# Fitting a nanobody to an MmcQ/YjbR family protein

A helix-borne glutamate stands out on the MmcQ/YjbR family DNA-binding protein of Bifidobacterium magnum: the starting binder, a 119-residue nanobody, meets it with both backbone and side chains. All structures and shifts in binding here are computed predictions, not measurements.

Target sequence: MQPHFDTVSNMTTHTATRNGIIEYIGEHYSVDPEYLWKKYPDYAVFRHADNRKWFAIVMTVTAQQLHIAPDSIAGESVDIIDVKCDPDVNAALQGQPGFLPGYHMNHKNWITIMLDGRVPDEQIFELIDTSYDLTRR

Starting nanobody: EVQLVESGGGVVQPGGSLRLSCAASGSIFGNRLMAWYRQAPGKQRELVALILNQYVPVSADSVKGRFTISRVNAKDTVYLQMNSLRPEDTALYYCYMKVYVDGDTYEYWGQGTLVTVSS

The two are predicted to dock like this:
């Protein structure tokens, strides 16, 4: 279940949530998510229509799977996005809150971004846009 | 052809401030990384700060809290605000740009602007 825009949840409301990203990519690039695995039915893959390259993957994982914060509750769900990232930008972002080495992807060329509100929406969308350009050909 | 022109370098006393500018000439389309690098005599060129498009700025640890990179909307101009300057900040400061166009990457370097921090 995703957050709603109401008075109860407005402190955690942001447009770079799972559904916000699906909407953004659909509106800006005319790309719908693809769900490629029965075992991971919520892994949303976004790929170019022409060359079929992946430029974003939205996933729900546990904090334990990300190896973050030893005081995290085991099994707590964390939404993340993987995007292709310029290695210089990637290296510079590592160590900043909400940025992690690419989950199940090459760590030089891919970065993981937490979708829990700690990374500003505009940063997430700019990184998606750059991933789209890096993978277009 | 795209050219990067730096300005704003000069001589300043320790604790002072300078603002460097880098303007890109030519037509540039697409997402871009802009950055400042510096090179002091006898040292390797090092990253000072970078900004991806408008909203992803990062400063190197050695200047964090003192130097801020920024970019004016819609313009291909990047700034480096340098505060609390120290003698070790003395260097030739280079503007750098990387442009991403349809899967290709294009890199550009400026000529450099000298910053001297001295009593």
């Amino acid at each position: 279940m995703q957050p709603h825009f109401d008075t109860v949840s407005n402190m955690t409301t942001h447009t770079a949530t799972r559904n916000g990203i699906i909407e953004y990519i659909g509106e800006h690039y005319s790309v719908d998510p693809e769900y490629l695995w029965k075992k991971y039915p919520d892994y949303a893959v976004f790929r170019h229509a022409d060359n079929r390259k992946w430029f974003a993957i939205v996933m729900t994982v546990t904090a334990q799977q990300l190896h973050i914060a030893p005081d995290s509750i085991a099994g707590e769900s964390v939404d993340i996005i993987d995007v292709k990232c310029d290695p210089d930008v990637n290296a510079a972002l590592q160590g900043q809150p909400g940025f992690l080495p690419g989950y199940h992807m090459n760590h030089k060329n891919w970065i993981t971004i937490m979708l829990d509100g700690r990374v500003p929406d505009e940063q997430i969308f700019e990184l998606i846009d750059t991933s789209y350009d890096l993978t277009r050909r | 052809e795209v050219q990067l022109v730096e300005s704003g370098g000069g001589v300043v006393q320790p604790g002072g401030s300078l603002r460097l500018s880098c303007a890109a000439s030519g037509s540039i389309f697409g997402n871009r990384l802009m950055a400042w690098y510096r090179q002091a005599p006898g040292k390797q060129r090092e990253l000072v700060a970078l900004i991806l498009n408008q909203y992803v700025p990062v400063s190197a640890d050695s200047v964090k809290g003192r130097f801020t990179i920024s970019r004016v909307n819609a313009k291909d101009t990047v700034y480096l605000q340098m505060n609390s300057l120290r003698p070790e900040d003395t260097a030739l400061y280079y503007c750098y740009m990387k442009v991403y166009v349809d899967g290709d990457t294009y890199e550009y370097w400026g000529q450099g602007t000298l910053v001297t921090v001295s009593s």

That glutamate is target Glu126. Numbering runs sequentially along each chain, not by an antibody scheme. Each round changes the best nanobody so far, called the parent sequence.

## Round 1

In the binder, CDR1 Asn31 hydrogen-bonds to target Asp133 and the backbone of Asp129, while CDR2 Leu50 rests on target Ala92. What does Asn31Leu/Leu50Ile do to the interaction?

Prediction: It tightens the modelled interaction, and both changes are kept. Leu31 lies against target Thr130 and Leu134, and Ile50 against target Asp88 and Val89. Burying nonpolar surface may be worth more than hydrogen bonds that water can also supply, though neither change can be credited alone.

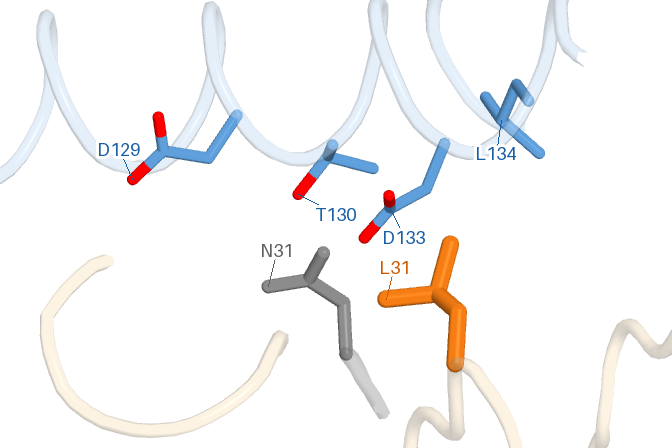
Asn31Leu, with the old side chain gray, the new one orange, and target Asp129, Thr130, Asp133 and Leu134 blue. Dashes in these pictures mark polar contacts in a single prediction; the text goes by what most predictions agree on, which may be fewer bonds.

## Round 2

Binder Asn53, in CDR2, touches target Glu126 and makes a backbone hydrogen bond with it. Is binding gained or reduced with Asn53Leu?

Prediction: Reduced, and sharply, in the model, so the parent sequence stays. No reliable bound arrangement emerges. In this parent sequence, the small polar side chain may help settle the loop against the glutamate.

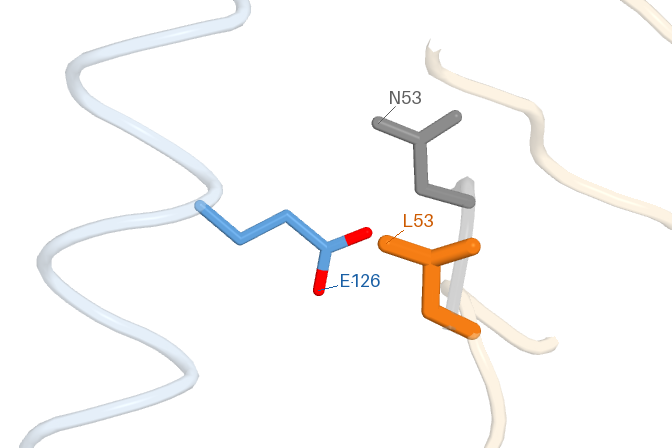
Asn53Leu beside target Glu126.

## Round 3

Next along CDR2, Gln54 also makes a backbone hydrogen bond with target Glu126. Could Gln54Tyr give the binder a tighter hold?

Prediction: No, a far looser hold is expected, and the change is dropped. The variant finds no definite placement. A backbone bond needs no particular side chain, but a bulky ring could disturb the loop shape that presents it.

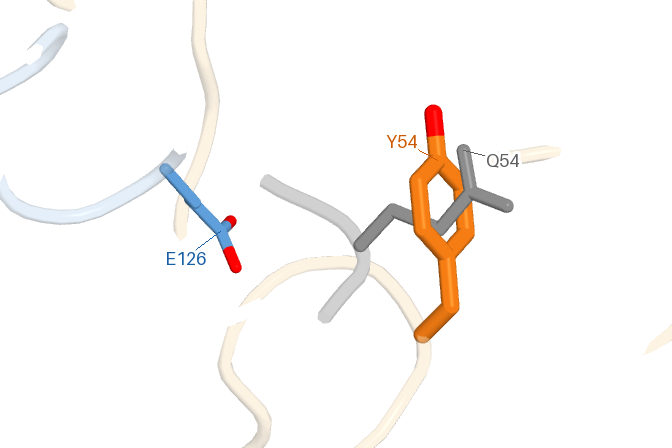
Gln54Tyr near target Glu126.

## Round 4

Binder Asn53 and Gln54 both engage target Glu126 through backbone hydrogen bonds. Is the Asn53Leu/Gln54Glu version a better binder than the parent sequence?

Prediction: No, it is computed to be much poorer and is discarded. Its position on the target is uncertain. A new negative charge near target Glu126 is plausibly unwelcome, but Asn53Leu alone already harms this parent sequence, so Glu54's share is unknown.

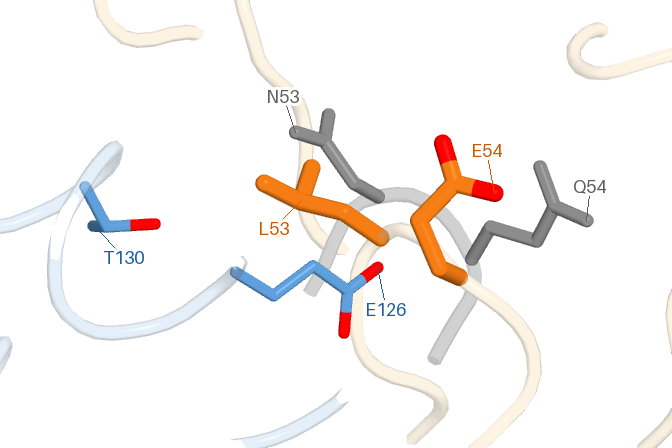
Asn53Leu/Gln54Glu with target Glu126 and Thr130.

## Round 5

The binder's CDR1 Leu33 sits against target Asp86 and Val89, across the site from where its Asn53 meets target Glu126. After Leu33Val/Asn53Leu, does the binder bind more or less avidly?

Prediction: Far less avidly, the model suggests, and the pair is not kept. No dependable complex is available to inspect. Shortening residue 33 evidently does not rescue Asn53Leu here, and the valine's own effect cannot be separated out.

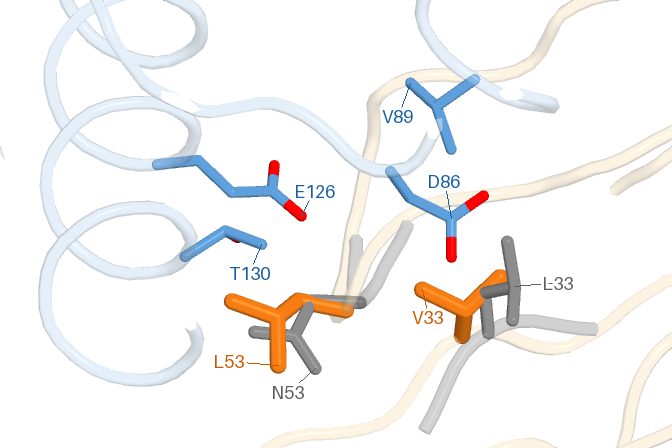
Leu33Val/Asn53Leu with target Asp86, Val89, Glu126 and Thr130.

## Round 6

Binder Leu52, in CDR2, leans on target Thr130. True or false: with Leu52Arg, the binder no longer binds as well as the parent sequence?

Prediction: True, it is expected to bind far less well, so Leu52 stays. The variant has no convincing docked position. Arginine might seem suited to an acidic target, but its long, charged side chain probably fits badly in a partly nonpolar space.

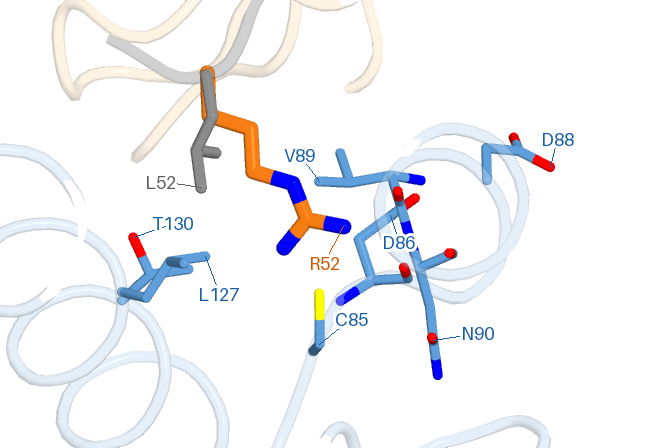
Leu52Arg laid onto the parent sequence's pose, among target residues including Asp86, Asp88, Val89, Leu127 and Thr130.

## Round 7

In the binder's CDR3, Lys98 forms salt bridges with target Asp86 and Asp88, while Asp102 has no lasting partner. What does Lys98Tyr/Asp102Glu do to the interaction?

Prediction: It greatly loosens the modelled interaction, and neither change is kept. The binding geometry becomes unclear. Losing the positive charge that pairs with the aspartates is the likelier cause, although the changes are not tested separately.

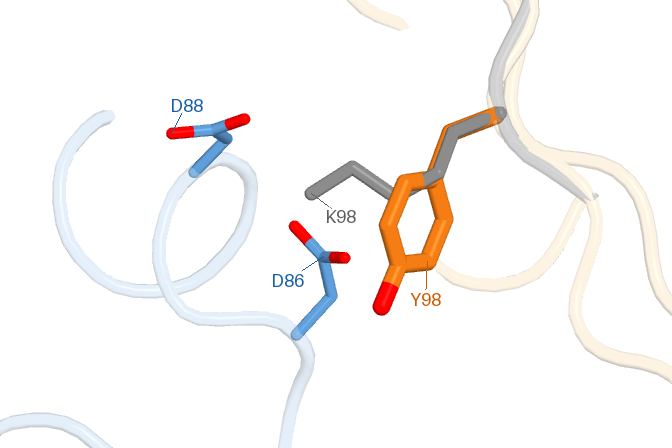
Lys98Tyr laid onto the parent sequence's pose, beside target Asp86 and Asp88.

## Round 8

Binder Val56, in CDR2, nestles among target Leu93, Gln123, Glu126 and Leu127, with a backbone hydrogen bond to that glutamate. Is binding gained or reduced with Val56Phe?

Prediction: Heavily reduced in the model, so valine remains. The variant cannot be placed with any certainty. This recess between target helices has nonpolar walls, but it is probably too tight for a phenyl ring.

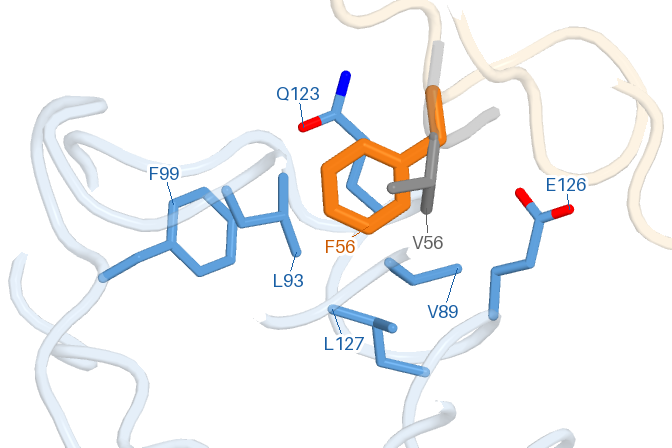
Val56Phe among target Val89, Leu93, Phe99, Gln123, Glu126 and Leu127.

## Round 9

Binder Tyr55, in CDR2, lies along target Glu122, Gln123 and Glu126, with backbone hydrogen bonds to the latter two. CDR3 Gly103 only grazes target Arg137. Could Tyr55Asn/Gly103Leu give a tighter hold?

Prediction: No, the computed hold stays similar, and the parent sequence stands. Asn55 keeps the backbone bonds and adds a hydrogen bond to target Glu126, while Leu103 settles against target Arg137. Binder Gln54 loses its backbone bond. Gains and losses may cancel.

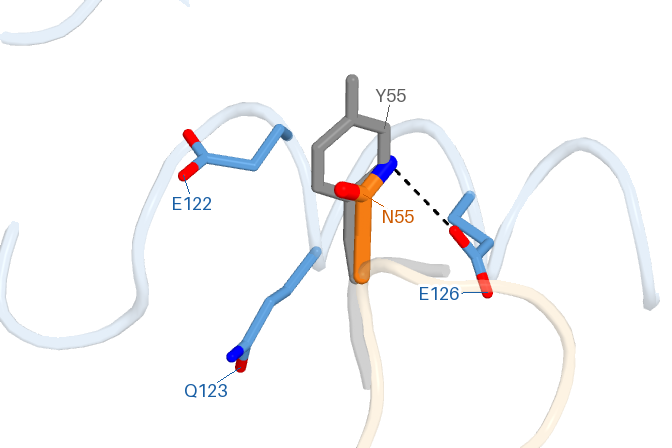
Tyr55Asn beside target Glu122, Gln123 and Glu126.

## Round 10

Binder Leu33 contacts target Asp86 and Val89. CDR3 Tyr100 hydrogen-bonds to target Asp86 and presses on both it and Leu134. Is the Leu33Val/Tyr100His version a better binder than the parent sequence?

Prediction: Yes, it is computed to be much better and becomes the parent sequence. Val33 retains leucine's partners, and His100 still bonds to target Asp86 and touches Leu134. Binder Lys98 now also rests against that aspartate.

Smaller side chains may let this region seat more comfortably. The contacts do not fully explain the gain, however: binder Asn53 and Gln54 lose backbone bonds to target Glu126, and binder Glu107 approaches the like charge of target Asp88.

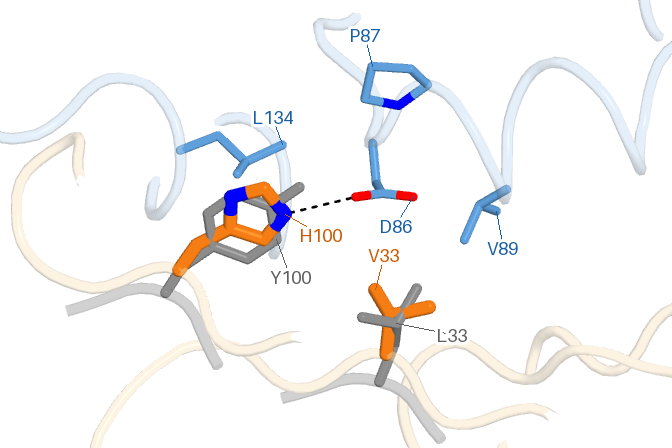
Leu33Val/Tyr100His with target Asp86, Pro87, Val89 and Leu134.

## Round 11

Binder Val56 now touches target Leu93, Gln123 and Glu126. After Val56Leu, does the binder bind more or less avidly?

Prediction: Apparently neither; modelled binding looks unchanged, and valine is retained. Leu56 trades contact with target Glu126 for Leu127, while binder Leu52 picks up the glutamate. The recess seems to accept a slightly larger, flexible side chain more readily than phenylalanine's rigid ring.

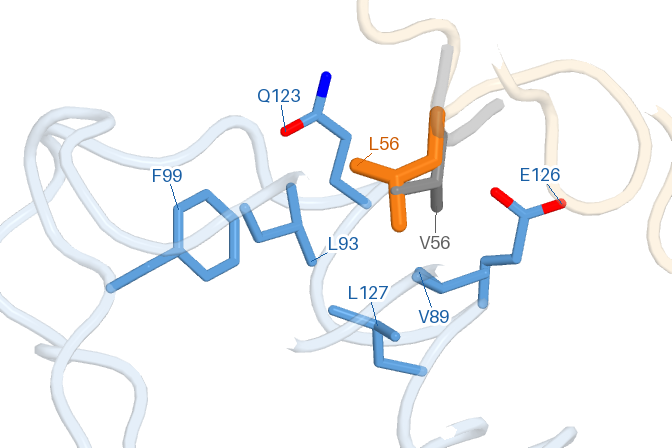
Val56Leu among target Val89, Leu93, Phe99, Gln123, Glu126 and Leu127.

## Round 12

Binder Leu31 covers target Thr130 and Leu134, while CDR2 Ser59 just brushes target Gln96. True or false: with Leu31Ala/Ser59Lys, the binder no longer binds as well as the parent sequence?

Prediction: True, expected binding is far weaker, and both changes are dropped. Ala31 scarcely reaches target Thr130 and Asp133, and Lys59 finds no regular partner. The loss of leucine's nonpolar cover is the likely cause, though the lysine may contribute.

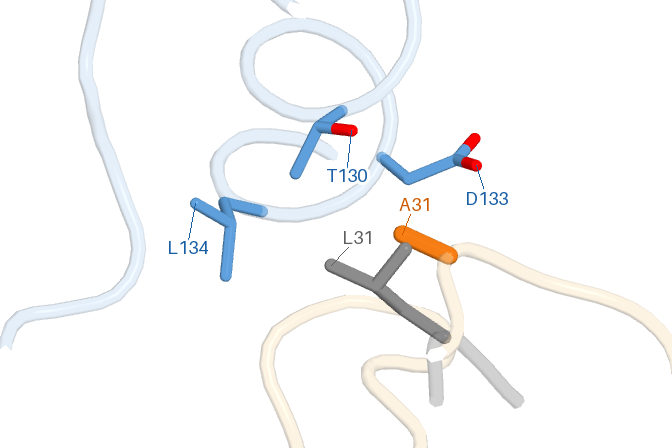
Leu31Ala beside target Thr130, Asp133 and Leu134.

## Round 13

Binder Val33 touches target Asp86 and Val89, and binder Lys98 pairs its charge with target Asp86 and Asp88. What does Val33Lys/Lys98His do to the interaction?

Prediction: It loosens the modelled interaction severely, so the parent sequence stays. The nanobody sits differently, and neither new residue keeps in touch with the target. Histidine, shorter and mostly neutral, probably cannot sustain the salt bridges, and a lysine at 33 does not appear to replace them.

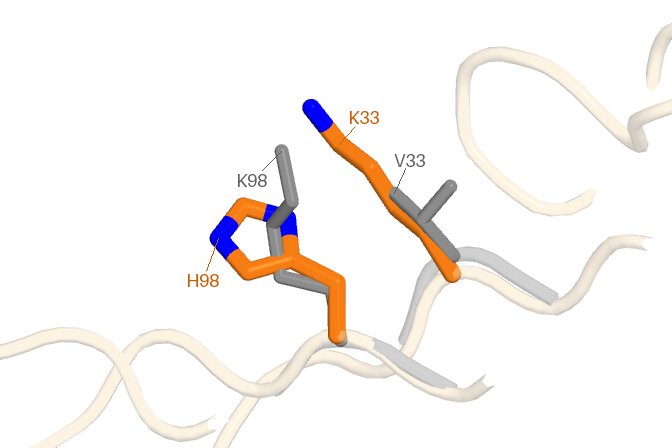
Val33Lys/Lys98His, with the earlier binder laid onto the new pose and no target residue near enough to draw.

## Round 14

In the current parent sequence, binder Asn53 touches target Glu126 and hydrogen-bonds to it, though no longer through the backbone. Is binding gained or reduced with Asn53Leu?

Prediction: Gained in the model, and the change is carried forward. Leu53 lies across target Glu126 and Thr130, and the backbone bonds from binder residues 53 and 54 to the glutamate return. Binder Leu52 regains target Leu127 and binder Tyr55 regains packing against target Gln123, although binder Val33 leaves target Val89.

The same change fares badly in round 2, and this design differs from the round 5 variant only by Tyr100His. His100 therefore seems to make Leu53 acceptable, at least alongside Val33, perhaps by altering how the loops seat.

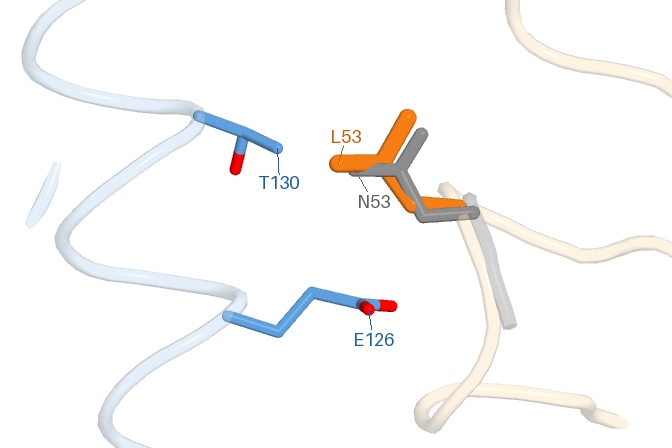
Asn53Leu beside target Glu126 and Thr130.

## Round 15

Binder His100 hydrogen-bonds to target Asp86 and touches Leu134, while binder Asp102 skims target Arg137. Could His100Phe/Asp102Trp give a tighter hold?

Prediction: No, a much looser hold is expected, and the pair is rejected. No trustworthy complex results. Unlike tyrosine and histidine, phenylalanine has no side-chain donor for target Asp86, which may explain the loss; the bulky tryptophan could also interfere.

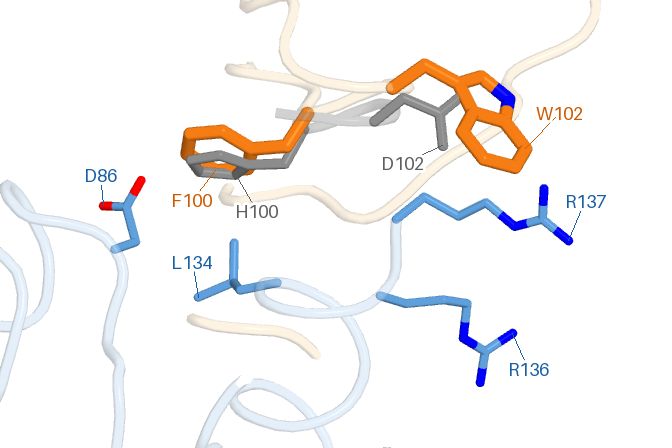
His100Phe/Asp102Trp laid onto the parent sequence's pose, with target Asp86, Leu134, Arg136 and Arg137.

## Round 16

Binder Tyr55 spans target Glu122, Gln123 and Glu126, making backbone hydrogen bonds with Gln123 and Glu126. Is the Tyr55Ile version a better binder than the parent sequence?

Prediction: No, it is computed to be far poorer, so tyrosine stays. Ile55 keeps the backbone bonds but loses packing against target Gln123. Binder Val56 leaves target Leu127, while binder Val33 recovers target Val89. These modest shifts hardly explain so large a drop. Since asparagine is tolerated in round 9, in a different background, isoleucine's branching near the backbone may strain the loop.

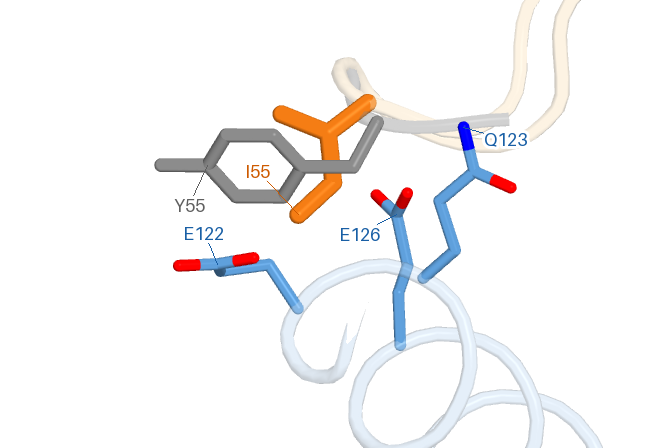
Tyr55Ile beside target Glu122, Gln123 and Glu126.

## Round 17

Binder Leu53 rests on target Glu126 and Thr130, and binder Tyr55 on target Glu122, Gln123 and Glu126. Both make backbone bonds to this helix. After Leu53Phe/Tyr55Phe, does the binder bind more or less avidly?

Prediction: Far less avidly, the model suggests, and neither change is kept. The variant has no well-defined placement. A ring at 53 may crowd the helix, but the missing hydroxyl at 55 cannot be ruled out as a cause.

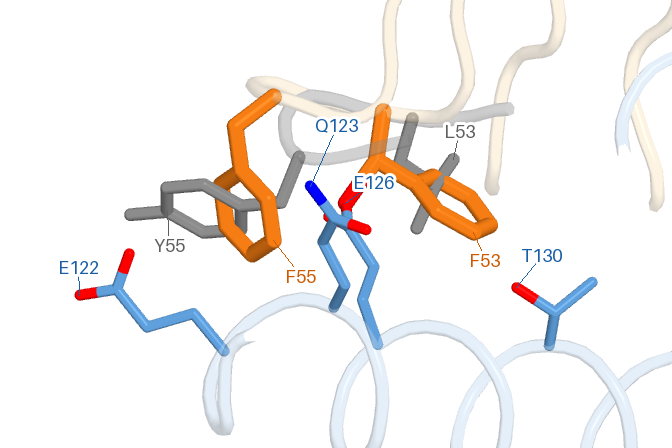
Leu53Phe/Tyr55Phe with target Glu122, Gln123, Glu126 and Thr130.

## What this target wants from a binder

The best design is that of round 14, carrying Asn31Leu/Leu33Val/Leu50Ile/Asn53Leu/Tyr100His. Its modelled interface is well defined, and it is predicted to bind far better than the starting nanobody.

Final sequence: EVQLVESGGGVVQPGGSLRLSCAASGSIFGLRVMAWYRQAPGKQRELVAIILLQYVPVSADSVKGRFTISRVNAKDTVYLQMNSLRPEDTALYYCYMKVHVDGDTYEYWGQGTLVTVSS

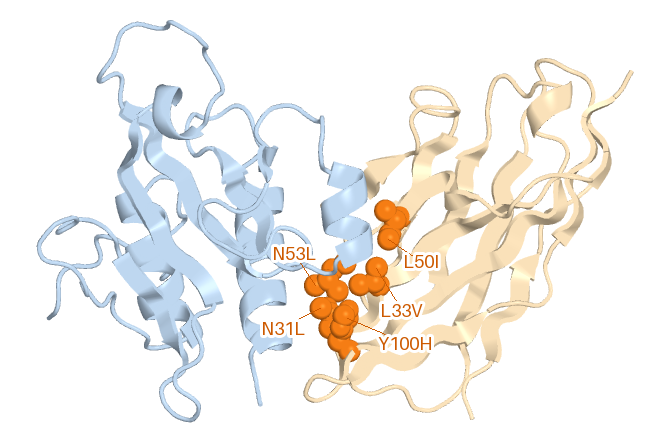
The whole final complex, with the target pale blue, the binder pale orange and the side chains that differ from the start as orange spheres.

Along the target helix bearing Glu126, the predictions favor backbone hydrogen bonds from binder residues 53 to 56, supported by moderately sized aliphatic side chains. These are Leu31 over target Thr130 and Leu134, Leu52 against target Leu127 and Thr130, and valine or leucine at 56 near target Leu93. Binder Gln54 and Tyr55 are worth retaining, while Leu53 is favored only once Val33 and His100 are both present.

At target Asp86 and Asp88, the predictions favor the positive charge of binder Lys98 and a compact hydrogen-bonding ring, His100, paired with Val33. Binder Ile50 and Val58 add nonpolar contact along the target helix from Asp88 to Leu93.

The predictions disfavor arginine at binder position 52, tyrosine at 54, isoleucine at 55 and phenylalanine at 56. Paired changes also argue, less directly, against shrinking Leu31, putting a ring at 53, replacing Lys98 or removing the hydrogen-bonding group at 100.